The target is a DUF2017 family protein from Acidimicrobiia, or possibly one domain of it.

Target sequence: MPGARFRPGPDGIRVNLRDHERAGLAAILEQFRQLLVGGKDPSLLRFQPPVHIHDRRASDEFWEMTGDSLLRHRLEAIDTVEAGLDGAPLDDDGVAAWMQTINSVRLYLGNTLEVGAATFNPPQEGEQPQEAARYVLYEWLGGLLDQLVAVAASDLPPGTDD

Starting minibinder: NPEEEAEEEYEEIKSFLLDMLNSKSDRRRLILFLPAFHDYIKEKEEFFRKKYGPKEAEEAIEKFKKKFLKLGIKVYKKIKKKER

Here is the predicted structure of the unmutated complex.
Amino acid sequence: MPGARFRPGPDGIRVNLRDHERAGLAAILEQFRQLLVGGKDPSLLRFQPPVHIHDRRASDEFWEMTGDSLLRHRLEAIDTVEAGLDGAPLDDDGVAAWMQTINSVRLYLGNTLEVGAATFNPPQEGEQPQEAARYVLYEWLGGLLDQLVAVAASDLPPGTDD
Amino acid sequence: NPEEEAEEEYEEIKSFLLDMLNSKSDRRRLILFLPAFHDYIKEKEEFFRKKYGPKEAEEAIEKFKKKFLKLGIKVYKKIKKKER
Repeated sequence: MPGARFRPGPDGIRVNLRDHERAGLAAILEQFRQLLVGGKDPSLLRFQPPVHIHDRRASDEFWEMTGDSLLRHRLEAIDTVEAGLDGAPLDDDGVAAWMQTINSVRLYLGNTLEVGAATFNPPQEGEQPQEAARYVLYEWLGGLLDQLVAVAASDLPPGTDD
Repeated sequence: NPEEEAEEEYEEIKSFLLDMLNSKSDRRRLILFLPAFHDYIKEKEEFFRKKYGPKEAEEAIEKFKKKFLKLGIKVYKKIKKKER
């Protein structure tokens, strides 16, 4: 279909961005990488899900032990998204990396624009041009994520164990 | 046994996420949780490789990575549907 940004294929899902979209996303990813390396990780809220649901202390110890590993995994996820932009097909790990990274950038953009956690409101007239550009980017990334999820869901076998 | 341990953790996480989907106050947290969910899976892969050795752990890891991705997609779609 015209305008599709992700296409299923025999080796995995292929990324089908226009040249300026690919370049724009690559620039955003590099900016986000620099934010993560600089020790300000806006995608890490203080929400730490219980990894041992019946043992809160074990869950807290798990997250305390894994902080540097989390940074490394997020940087590796960015590398995976960049490989997809360069033509690498997305397998299951690639789809997960894309979902993680795109959603993390969206959360960063939403927090930077001081919008509510659940909604990203359009900028009001008279706001700075950077605010308007960030809103457009936030919405575009949400659309990409919706398309990826739709393609990935149709590529999975129907599960009787759902 | 690594497959049994991975299955137990998957079922606990699945139950936790499904309970959060039924709470209106937790939908925003689920959107934020998806990045942490991927991080959790990567950390558990490394933990399983250390605990059981790479050969024995790999079958368990590969079996449940598909389930985790499928669960993440299902949760995302339900969050988006309920936001309308």

Every structure and every change in binding described here is computed, not measured.

The first candidate mutates the binder from H to E at position 38, E to N at 43, G to F at 72 and I to M at 73. On the target, H38 and E43 hydrogen-bond to Q100 and to S69 and H73, respectively; G72 grazes M99, and I73 rests against M99, A152 and A153. The set is predicted to be unfavorable for binding. No reliable pose emerges to explain why, and the starting design remains the incumbent.

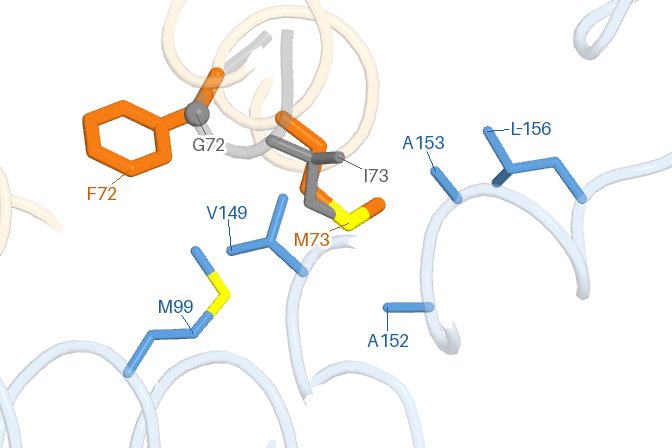
Binder mutations I to M at 73 and G to F at 72 near target M99, A152 and A153, with old side chains gray, new ones orange and target residues blue. Dashes in these pictures mark polar contacts in a single prediction; the text counts only contacts that most of the models share.

Next come F to Y at position 16, E to H at 46, K to E at 65 and K to A at 67. The binder's F16 touches target P50, E46 and K65 form salt bridges with target R72 and D93, and K67 skims target D161. Following these mutations, the binder is expected to bind less tightly. Its placement is uncertain, though giving up those charge pairs is a plausible cost.

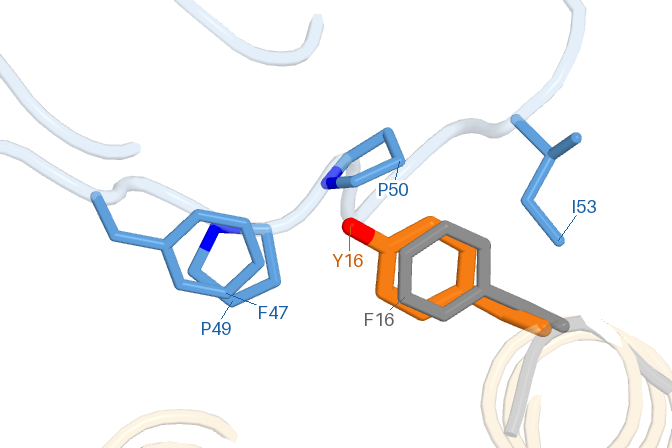
F to Y at 16, overlaid on the earlier pose, near target F47, P49 and P50.

Another candidate has I to S at position 31 and K to Y at 80. I31 lies against target L107 and hydrogen-bonds through its backbone to target N103, while K80 pairs with target D146. The modelled interface becomes stronger, and this is the new incumbent. S31 makes only light contact, but Y80 hydrogen-bonds to N103. That bond may help, although neither mutation is tested alone.

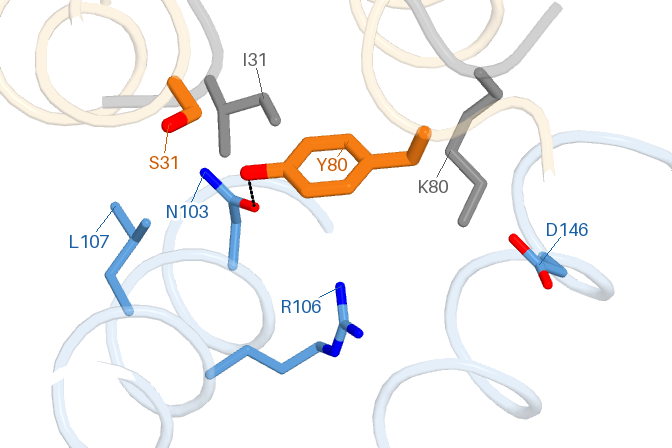
K to Y at 80 and I to S at 31, with target N103, L107 and D146.

P to S at position 35 replaces a proline that touches target L107 and hydrogen-bonds through its backbone to target Q100. The binder shows a large predicted gain in affinity and becomes the incumbent. S35 hydrogen-bonds to target N103 and S104, and binder F37 now engages target A96 and Q100. The hydroxyl probably suits this polar patch, and removing proline, which lacks a backbone NH, may also relax the helix.

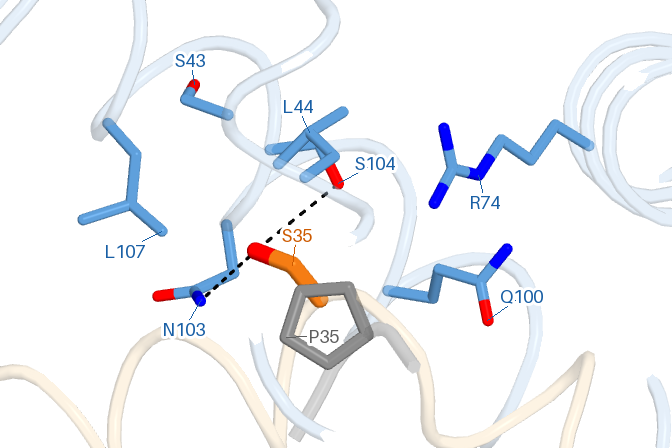
P to S at 35, with target Q100, N103, S104 and L107.

Now consider L to V at position 32, I to W at 73, Y to K at 76 and R to M at 84. L32 touches target F47, I73 and Y76 cover the target surface around V149, Y76 also hydrogen-bonds to target D146, and R84 has no regular partner. The computed effect is strongly unfavorable. The pose is unresolved, but tryptophan may crowd a nonpolar patch that lysine serves poorly.

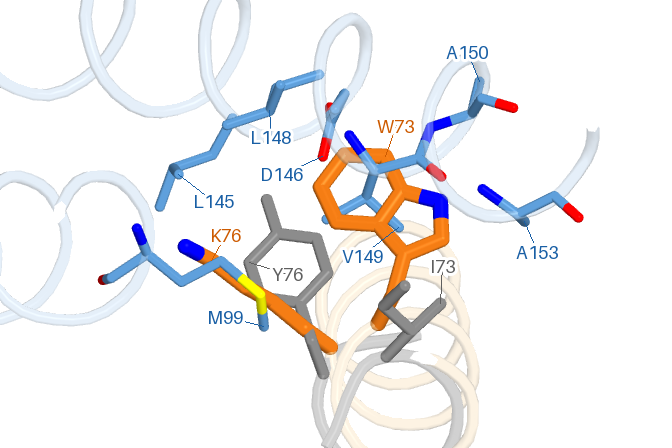
I to W at 73 and Y to K at 76, overlaid on the earlier pose, near target M99, D146 and V149.

F to L at position 33 comes with K to L at 66. F33 sits against target F47 and P49, and K66 forms a salt bridge with target D92. The pair is predicted to be very unfavorable for binding. L33 keeps both partners, but the salt bridge disappears and the binder shifts, breaking the bond from S35 to target N103. Either mutation could be responsible.

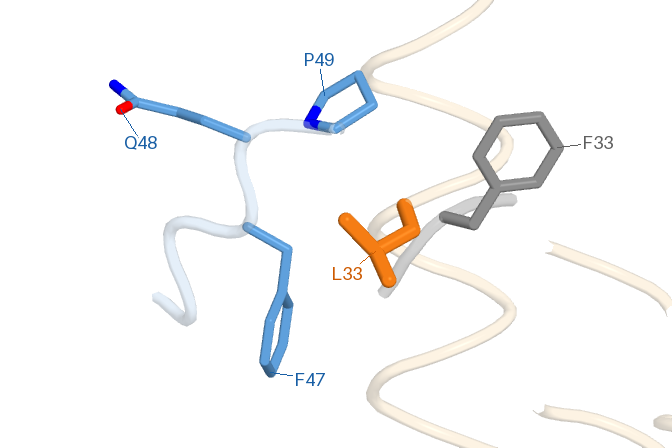
F to L at 33, with target F47, Q48 and P49.

F to V at position 33 changes that same contact with target F47 and P49, this time alone. The binder is expected to bind far less tightly. V33 reaches only F47, and the pose moves again. Both replacements are smaller and aliphatic, suggesting that the broad ring helps seat the binder against this target loop.

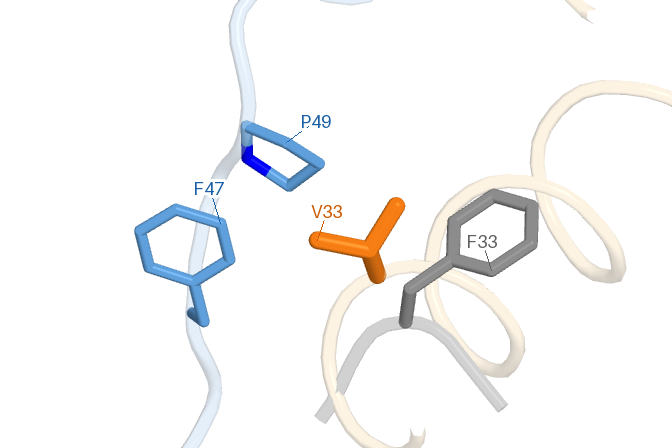
F to V at 33, with target F47 and P49.

The next candidate combines S to L at position 31, L to V at 32, F to N at 47 and K to H at 74. Their current target partners are, in order, N103 and L107, F47, H52, and D162. The modelled interface is about as strong as before, so the incumbent stays. L31 keeps its partners and V32 adds target W63, while N47 and H74 make little or no contact. Gains and losses may cancel in the shifted pose.

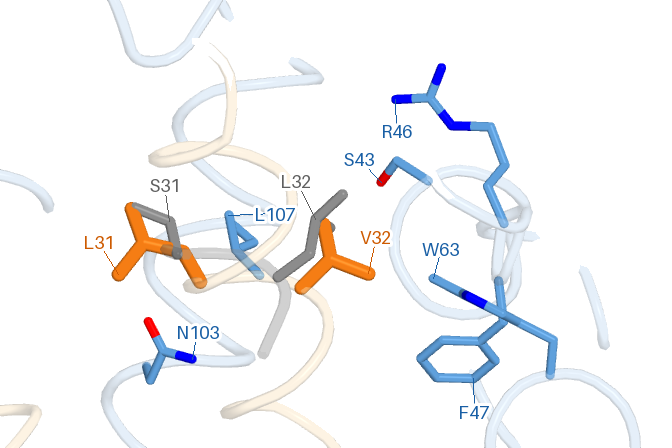
L to V at 32 and S to L at 31, with target F47, W63, N103 and L107.

F to Y at position 47 adds a hydroxyl to the binder ring beside target H52. Predicted affinity is roughly level with the incumbent, which is retained. Y47 keeps the contact and finds no new partner. Together with the asparagine variant, this suggests a tolerant position.

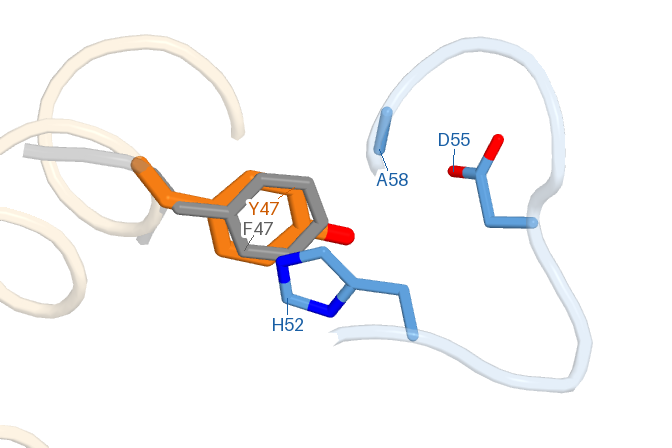
F to Y at 47, with target H52, D55 and A58.

D to A at position 39 removes a carboxylate that pairs with target R74 and hydrogen-bonds to target Q100, beside target H73. The computed effect is strongly unfavorable. A39 touches target M65 and H73, but the polar links are gone and the binder moves. The aspartate appears to be an anchor.

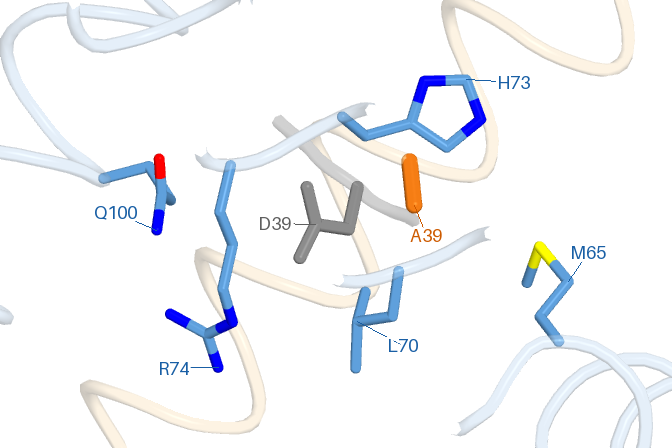
D to A at 39, with target M65, H73, R74 and Q100.

F to L at position 37 alters a residue that leans on target A96 and hydrogen-bonds through its backbone to target Q100. This is predicted to be highly unfavorable for binding. L37 has no lasting contact, and the pose shifts. Leucine has the same backbone, so the ring probably holds that backbone in place.

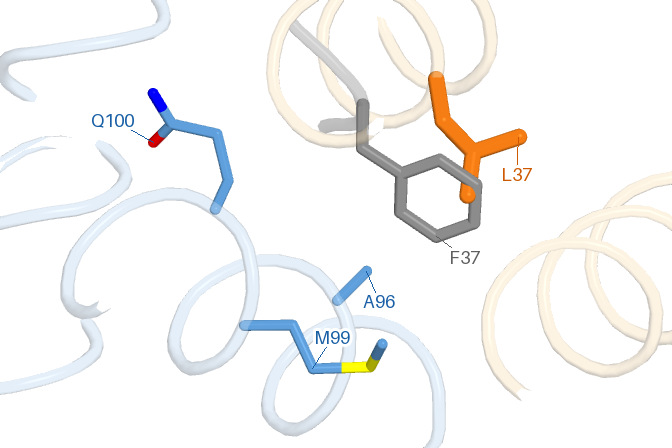
F to L at 37, with target A96, M99 and Q100.

D to R at position 39 reverses the charge facing target R74 and Q100. The binder is expected to bind much less tightly. R39 retains only target H73 as the pose moves. Repulsion from R74 may contribute, but the lost carboxylate is the explanation shared with alanine.

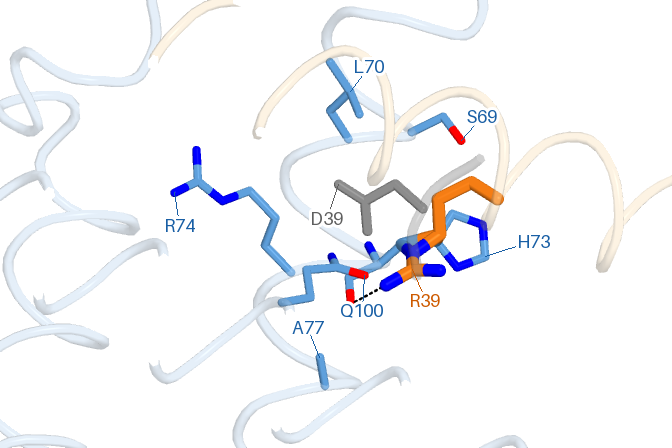
D to R at 39, with target H73, R74 and Q100.

D to L at position 39 joins G to L at 72, I to W at 73 and Y to V at 76. These residues currently meet the target at R74 and Q100, and across the patch from M99 to V149. The modelled interface becomes far weaker, with no dependable pose. Losing the aspartate could suffice, so the other mutations cannot be judged separately.

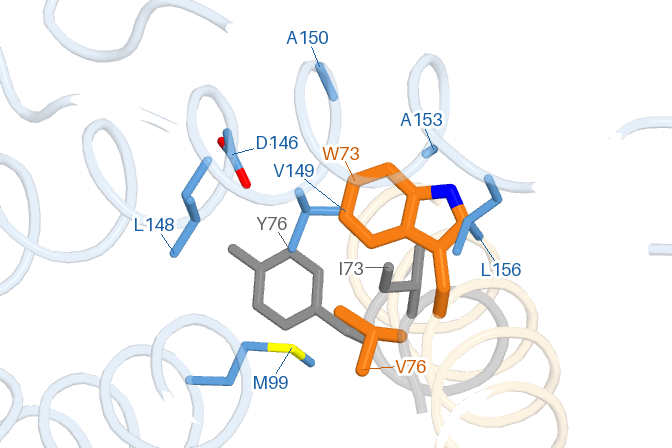
I to W at 73 and Y to V at 76, overlaid on the earlier pose, near target M99, D146 and V149.

R to L at position 29 accompanies F to S at 37. R29 touches target F47, and F37 meets target A96 and Q100. The binder shows a large predicted loss in affinity. Neither new residue holds a contact, and the pose shifts. This fits a need for the ring at 37, though position 29 may contribute.

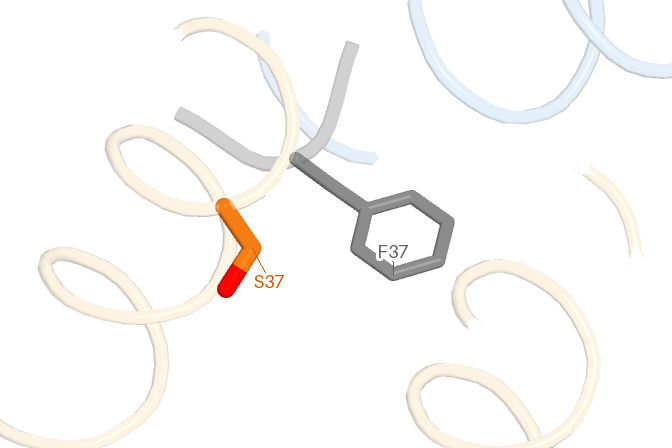
F to S at 37, with the old binder overlaid on the new pose and no target residue close enough to draw.

K to R at position 65 preserves the charge that pairs with target D93. The computed effect is unfavorable. R65 touches target D92 and D93 without forming the salt bridge, and binder S35 loses its bond to target S104. Side-chain geometry apparently matters as well as charge.

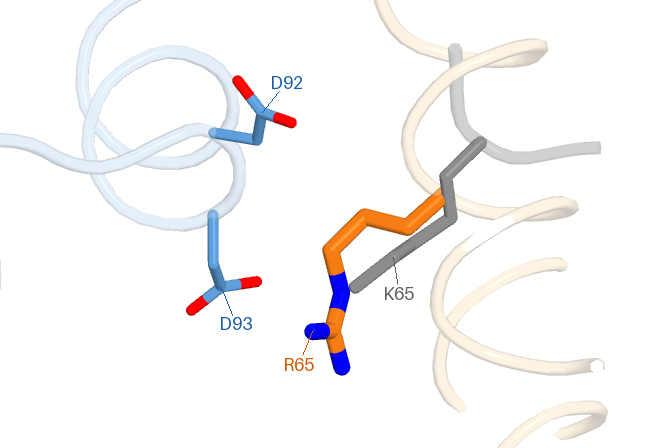
K to R at 65, with target D92 and D93.

Then come R to K at position 27, L to D at 32, H to Y at 38 and Y to R at 80. R27 has no steady partner, L32 touches target F47, H38 meets target A77, A96, A97 and Q100, and Y80 bonds to target N103. The set is predicted to be favorable for binding and becomes the incumbent. K27 hydrogen-bonds to target Y138, D32 still touches F47, and Y38 extends to target H73 and D93. R80 forms salt bridges with target E139 and D146, despite the nearby positive R106. Broader packing and charge pairing are plausible reasons, but no mutation is isolated.

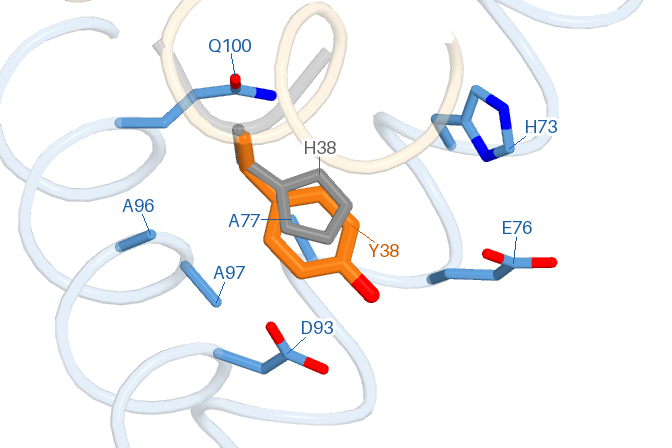
H to Y at 38, with target H73, A77, D93, A96, A97 and Q100.

A further candidate carries L to F at position 34, A to I at 36, L to A at 69 and R to N at 84. L34 touches target N103, and L69 meets target D92 and V95; A36 only brushes target F47, R74 and Q100, as R84 does target D146. The binder is expected to bind less tightly. F34 reaches target M99 and I36 meets target P49 and W63, but A69 and N84 lose contact, and binder E43 loses its bonds to target S69 and H73. These losses may outweigh the new packing.

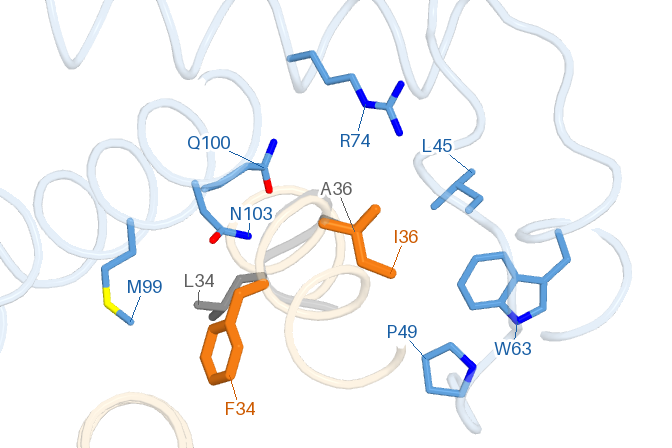
A to I at 36 and L to F at 34, with target P49, W63, M99 and N103.

The incumbent is therefore the best design overall, predicted to bind far better than the start. It carries K27, S31, D32, S35, Y38 and R80.

Final sequence: NPEEEAEEEYEEIKSFLLDMLNSKSDKRRLSDFLSAFYDYIKEKEEFFRKKYGPKEAEEAIEKFKKKFLKLGIKVYKKIRKKER

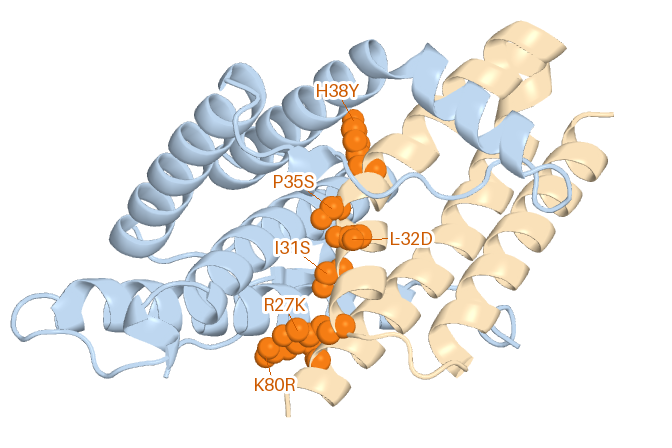
The final complex, with the target pale blue, the binder pale orange and side chains that differ from the start as orange spheres.

Against this target, the predictions favor a binder whose second helix carries a small hydroxyl at 35 for target N103 and S104, a carboxylate at 39 for target R74 and Q100, and phenylalanines at 33 and 37 for target F47 and A96. Lysine is preferred to arginine at 65, opposite target D93. With less certainty, because the evidence comes from combined mutations, they favor tyrosine at 38, lysine at 66 for target D92, arginine at 80 for target E139 and D146, and keeping L69, I73 and Y76 against the target's nonpolar V95, M99 and V149. Binder position 47 appears flexible. The predictions argue against proline at 35, smaller side chains at 33 or 37, and a neutral or positive residue at 39.